Biochemist: Which surface of this tail assembly chaperone, from an unclassified Mudcatvirus, does our minibinder cover?

The target sequence is MIAKEFKKFLLDERPIGYRYLQLTKALAIKTVKILPLMAITSVKKPNEKMMNKLDTFIKEGEAIIAEMDSLEPSRLAEKEAYQIRIEELKAARRAKKGK

The starting binder is MEEEEEFEREFKKRIRKLLKEVLEELEMYVEELEEKEGGKEERKERRERLKILLVAMRKPIYAFLAGEASTRVWGKLFIGLLKEFKEIMREELE

The predicted pose of the binder on its target:
Amino acid sequence: MIAKEFKKFLLDERPIGYRYLQLTKALAIKTVKILPLMAITSVKKPNEKMMNKLDTFIKEGEAIIAEMDSLEPSRLAEKEAYQIRIEELKAARRAKKGK
Amino acid sequence: MEEEEEFEREFKKRIRKLLKEVLEELEMYVEELEEKEGGKEERKERRERLKILLVAMRKPIYAFLAGEASTRVWGKLFIGLLKEFKEIMREELE
């Protein structure tokens, strides 16, 4: 419920920031999923199946990073625009209340 | 508006929690490798290389959690370390 409202907020106000958070989550999940493979290599000789899994993880991670690189300028511009809007709303609220 | 800022903080908090779980698993794995000192010499050398690599993997995550590294920087360093892990595995395979 709260997550749905947060998602709607991000899609409305910061869609590029939302995509960036999705990419961050995907990268963190990949980090968790690769750890069991690394633990197994301490006791077992690697095989082709393990190498294929590692190759897939690396390729997917590189794709995530490439998308982050391409989004970074737009993400920063979006964040700045959002911060300006928030400051304007706060200034308007203070003008109504304070003076 | 203040509720929207609260929602954003909660989302970031959940991502930080996930990465802290990753750090806890890495620390457990490093401790497990240190406790397994027995075995053949070939496995000992591989464990040492893997231990060094696992210790190195914690640093980009710590930097990200401390606000010293962006997600993009953290990801690049982590993927680079995964490539080194692949090289270790390639040497073992052939």

Structural biologist: Mostly a helical face, with hydrophobic target residues such as L35, M38, L54 and I58 beside the acidic D55, E62 and D69. The binder's first and third helices make most of the contacts. All structures and effects here are computed by a model that predicts and rates the interface, not measured.

Biochemist: Would binding suffer with the binder mutations F11→W + R46→L + L82→M + F85→M?

Structural biologist: No, it is predicted to hold steady, so the starting design remains the current lead. W11 keeps the same partners, and both methionines lie against target M38 and L54. L46 gives up a hydrogen bond to the target's T41 backbone, but binder R43 forms one, perhaps compensating.

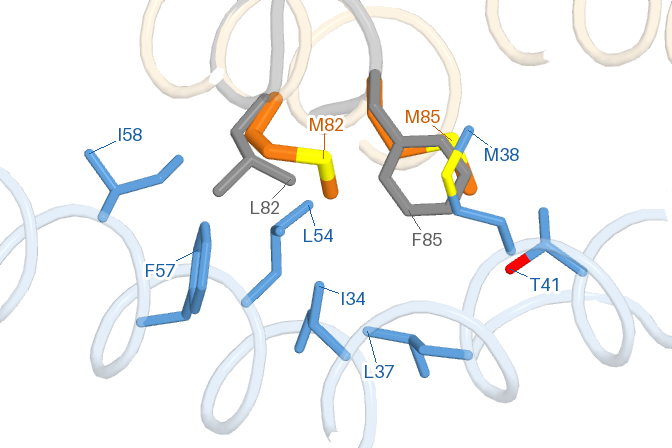
L82→M + F85→M near target M38, L54 and F57, with old side chains gray, new ones orange and target residues blue. In every panel, a dashed line is a polar contact in that particular model; the text follows the consensus of the predictions, so the two can differ.

Biochemist: Does F85→Y alone make a tighter or a looser binder?

Structural biologist: Tighter, in the prediction, and it becomes the current lead. This third-helix ring still rests on target M38 and L54, but now hydrogen-bonds to T41 and the M38 backbone. The hydroxyl probably adds polar anchoring without sacrificing packing.

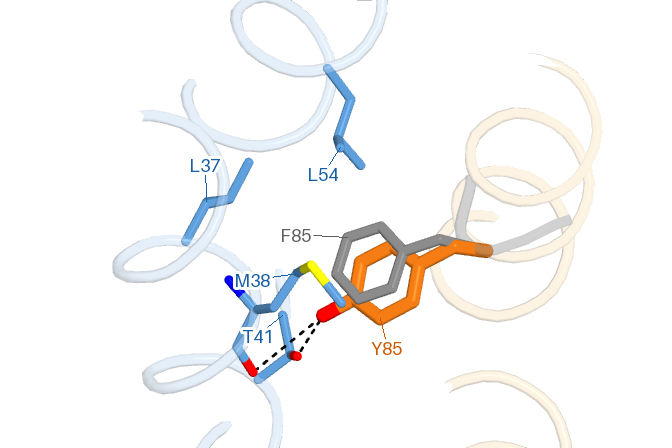
F85→Y beside target M38, T41 and L54.

Biochemist: Does adding E4→N + E92→A gain or lose affinity?

Structural biologist: It gains predicted affinity, and both mutations carry forward. N4 keeps target F9 but leaves F6, while A92 only grazes target P46, where the glutamate packed. These reduced contacts don't explain the gain, and neither mutation can be credited alone.

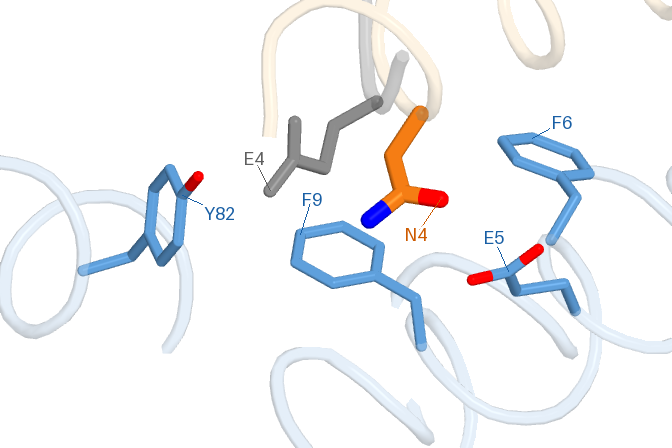
E4→N near target F6 and F9.

Biochemist: True or false: V22→P + K83→I weakens binding.

Structural biologist: True, as modelled, so the current lead stays. P22 loses target T31, and proline, lacking a backbone amide hydrogen, may disturb the first helix. I83 still meets target I58 but cannot keep the salt bridge to E62. Either could matter.

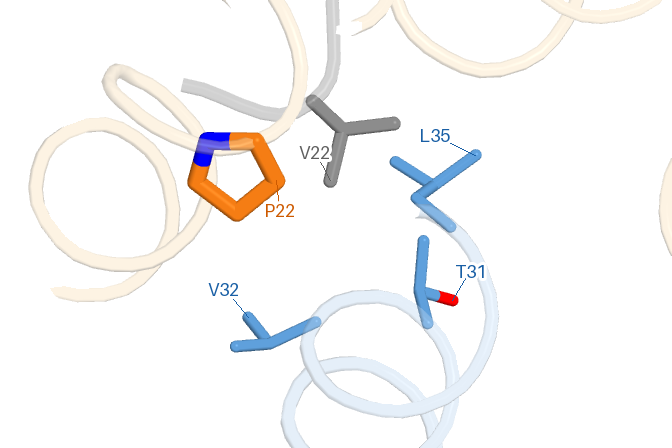
V22→P beside target T31, V32 and L35.

Biochemist: Would binding suffer with F7→Y + E8→D?

Structural biologist: Yes, it is expected to. Y7 adds target L10 to its F6 contact, while position 8 hardly reaches the target before or after. The cost may be indirect: binder L18 leaves target A28, and binder T71 loses its hydrogen bond to target T24.

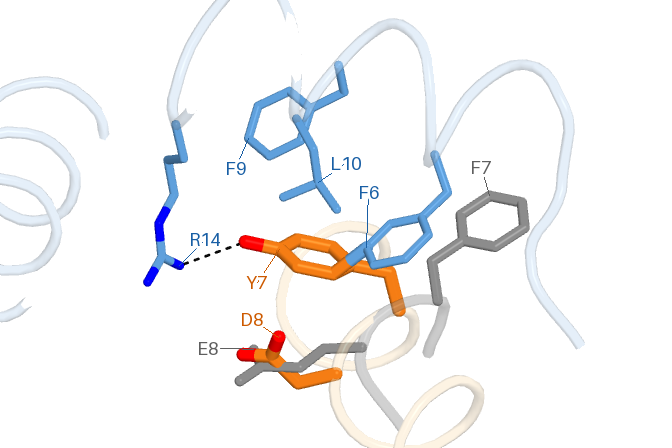
F7→Y + E8→D near target F6, L10 and R14, with the old binder overlaid on the new pose.

Biochemist: Is the candidate F7→Y + L50→I + T71→S + L93→M tighter or looser?

Structural biologist: It is predicted to be tighter, and becomes the current lead. Near the binder's C-terminus, M93 keeps target P46 and N47 and also reaches E48 and M51, plausibly because methionine is longer and more flexible. Y7 adds target M1, I50 in the second helix meets target S42, and S71 preserves the hydrogen bond to target T24. Their contributions can't be separated.

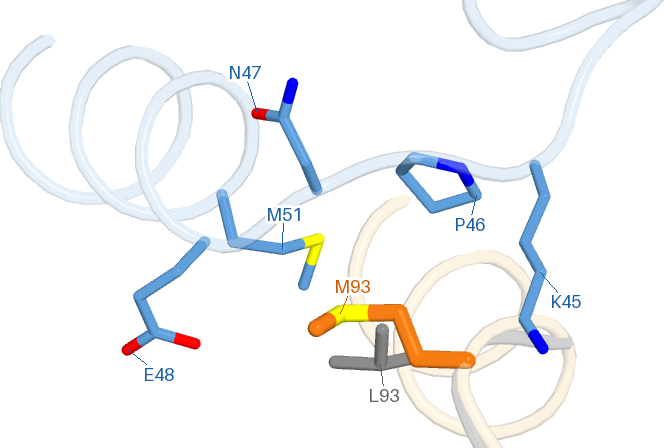
L93→M among target P46, N47, E48 and M51.

Biochemist: Does K76→F + M93→K gain or lose affinity?

Structural biologist: It loses computed affinity. F76 forfeits the salt bridge to target D69 and only brushes I65. K93 pairs with target E48 but abandons methionine's packing around P46, N47 and M51. The new charge pair apparently cannot cover these losses.

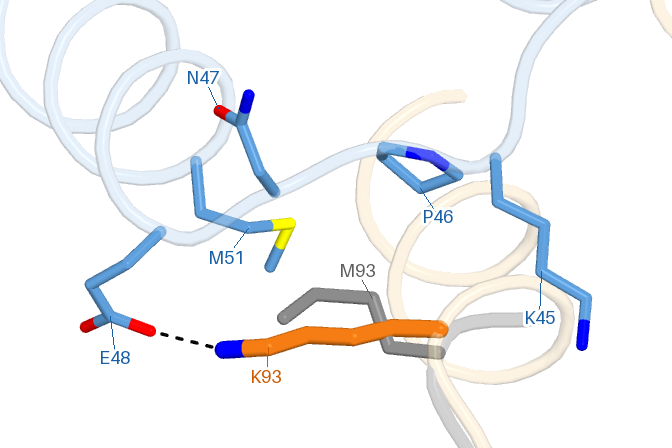
M93→K near target P46, E48 and M51.

Biochemist: True or false: K36→R + R72→Y weakens binding.

Structural biologist: False; predicted binding barely shifts, and neither mutation is kept. Loop residue 36 touches target V43 either way. Y72 lies against target I65, M68 and D69, while both binder positions 72 and 76 lose their salt bridges to D69. Those bridges therefore look replaceable.

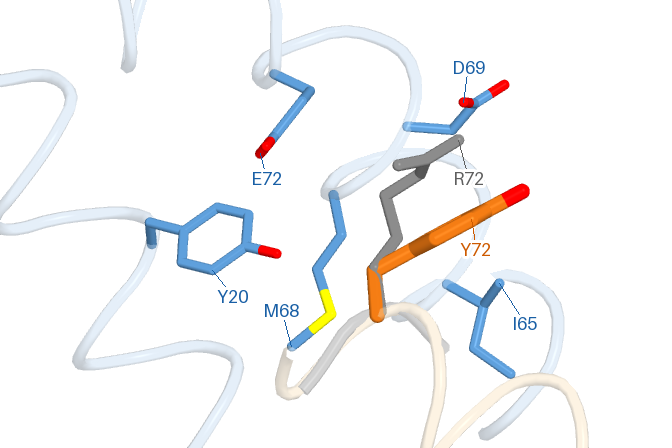
R72→Y beside target I65, M68 and D69.

Biochemist: Would K83→H + M93→T hurt binding?

Structural biologist: Yes, according to the model. H83 trades the salt bridge with target E62 for a hydrogen bond, and the short T93 retains only target P46. Both positions have changed in earlier losing candidates, suggesting that lysine's charge or methionine's reach matters.

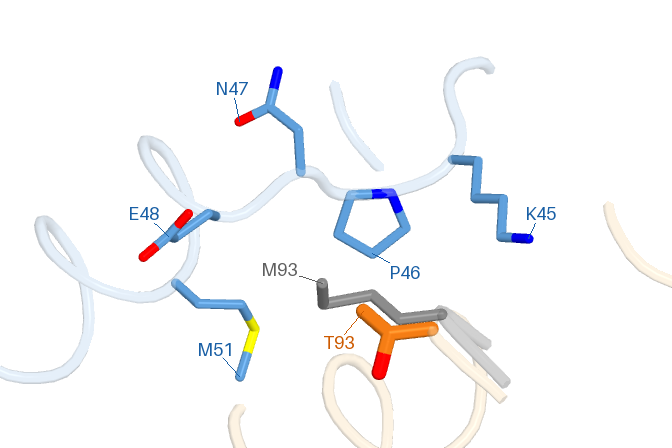
M93→T near target P46, N47 and M51.

Biochemist: Is L18→Y + L19→Q + E25→Y + K86→A tighter or looser than the current lead?

Structural biologist: Far looser, by prediction. Binder K86 runs along target M51, L54 and I58 and pairs its charge with D55; alanine keeps only L54. In the first helix, Q19 nearly loses target A28, Y18 exchanges target V32 for K25, and Y25 picks up V32. Removing the lysine is a plausible cause, though it isn't isolated.

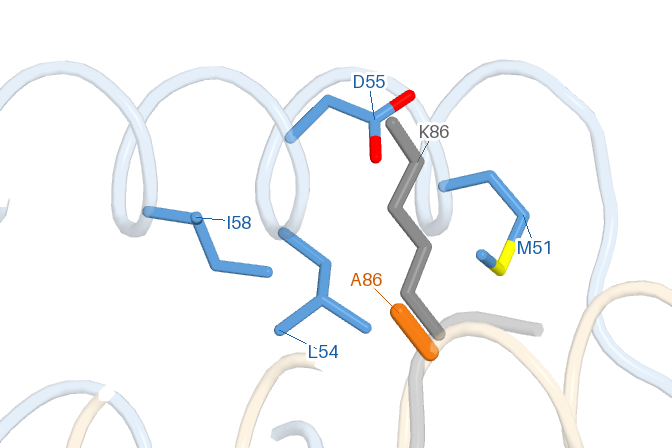
K86→A facing target M51, L54, D55 and I58.

Biochemist: Does G38→A gain or lose affinity?

Structural biologist: It loses predicted affinity. Neither residue makes lasting target contact from this binder loop, yet binder V22 and E25 lose their packing against target L35, and binder Y29 its hydrogen bond there. Glycine may allow a backbone turn that positions the first helix.

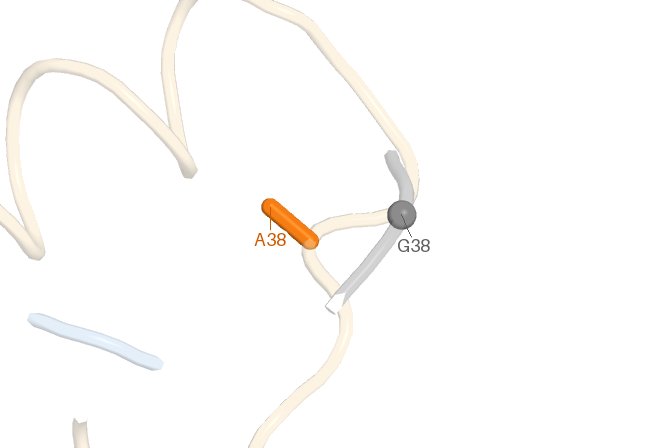
G38→A, with the old binder overlaid on the new pose and no target residue near enough to draw.

Biochemist: True or false: E8→D + L82→R weakens binding.

Structural biologist: True, the modelled binding is much weaker. Binder L82 sits among target M38, L54, F57 and I58, a hydrophobic patch presumably unsuited to a charge, and arginine retains only I58. The shorter D8 loses target F6 and the salt bridge to R14. The binder also shifts on the target.

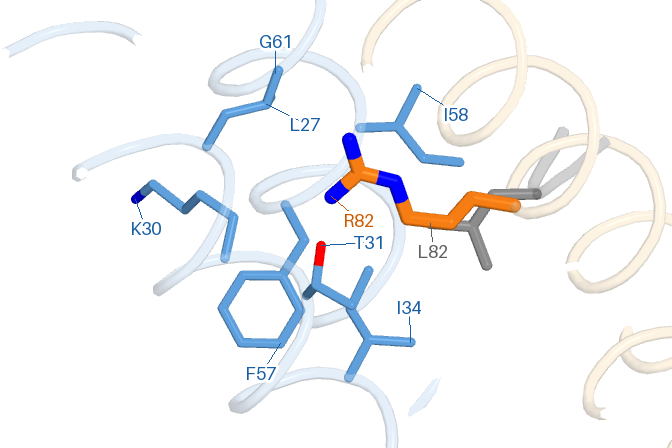
L82→R near target I34, F57 and I58.

Biochemist: Would binding suffer with E3→I + E8→W + S71→T + F78→A?

Structural biologist: Yes, the prediction worsens. I3 finds target F6, but W8 swaps the R14 salt bridge for packing on target L21 and T24. A78 scarcely reaches target T31, and the pose moves. T71 lacks the hydrogen bond to target T24, though threonine makes it in the starting design, so that loss may reflect the movement.

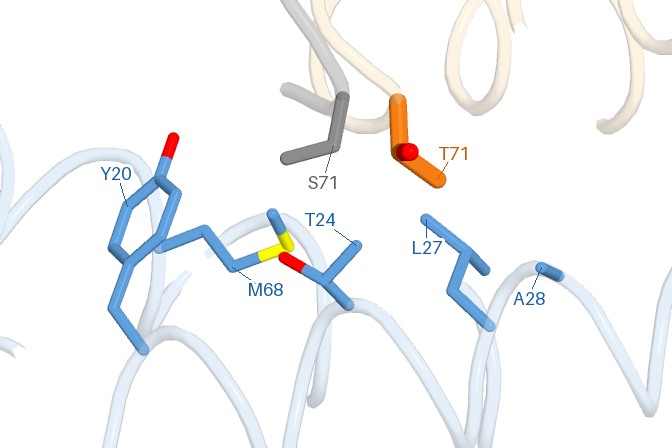
S71→T near target Y20, T24 and M68.

Biochemist: Is E2→A tighter or looser?

Structural biologist: Neither; computed affinity roughly matches the current lead, which stays. This position near the binder's N-terminus has no stable target partner with either side chain, probably explaining the indifference.

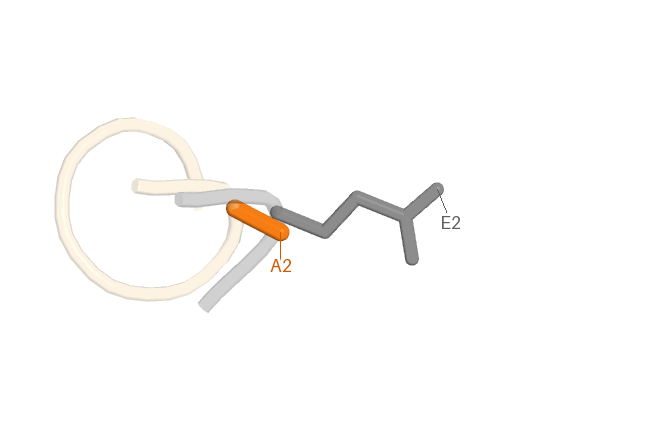
E2→A, with no target residue close enough to show.

Biochemist: Does F11→W + L18→N gain or lose affinity?

Structural biologist: It loses affinity in the model. W11 keeps target L21 but drops K25. Binder L18 covers target A28 and V32, whereas polar N18 only skims K25 and A28. Since W11 also appears in a neutral candidate, N18 is the likelier cause, though the backgrounds differ.

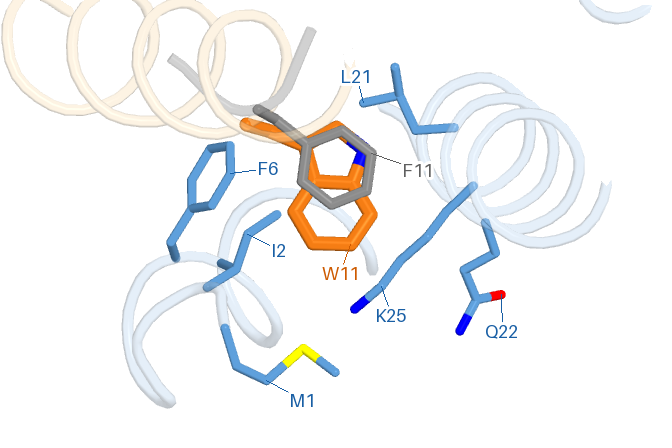
F11→W near target F6, L21 and K25.

Biochemist: True or false: E25→Q + S71→D weakens binding.

Structural biologist: False; expected binding hardly changes, and the current lead stands. Q25 still rests on target L35, while D71 keeps the hydrogen bond to target T24 and adds Y20. Both seem to preserve their predecessors' roles.

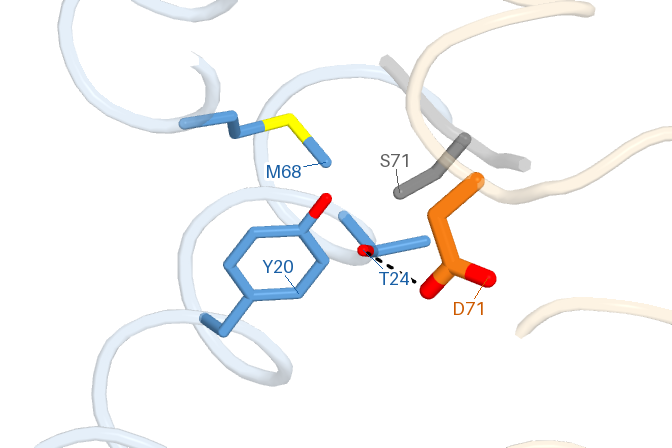
S71→D beside target Y20 and T24.

Biochemist: Which design is best overall?

Structural biologist: The one carrying E4→N + F7→Y + L50→I + T71→S + F85→Y + E92→A + L93→M. It ranks far above the start, with a confidently predicted interface.

Its sequence is MEENEEYEREFKKRIRKLLKEVLEELEMYVEELEEKEGGKEERKERRERIKILLVAMRKPIYAFLAGEASSRVWGKLFIGLLKEYKEIMREAME

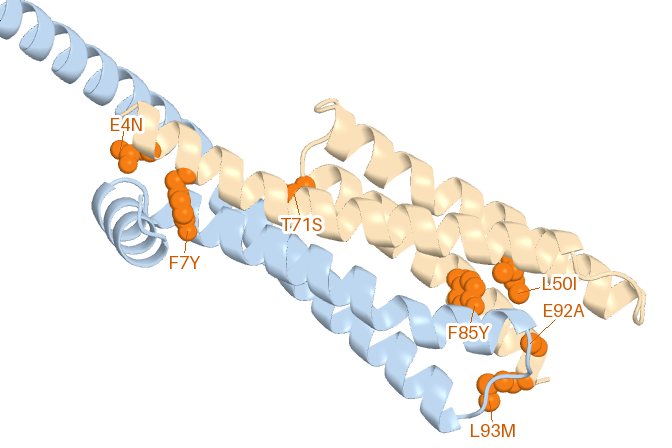
The final complex, with the target pale blue, the binder pale orange and mutated side chains as orange spheres.

Biochemist: So what does this target want from a binder?

Structural biologist: The predictions most clearly favor tyrosine at binder position 85, packing and hydrogen-bonding around target M38 and T41, and glycine over alanine at binder loop position 38. Single mutations support both.

The other preferences are inferred from combined mutations. In the third helix, the model favors a hydrophobic residue at 82, methionine at 93, and lysines at 83 and 86 facing target E62 and D55. In the first, it favors glutamate at 8 reaching target R14, and aliphatic residues at 18, 19 and 22 along target A28, V32 and L35. Binder position 71 accepts small polar residues that hydrogen-bond to target T24.

The predictions argue against a charge at binder position 82, proline at 22, asparagine at 18, and shortened side chains at 8, 78, 86 or 93.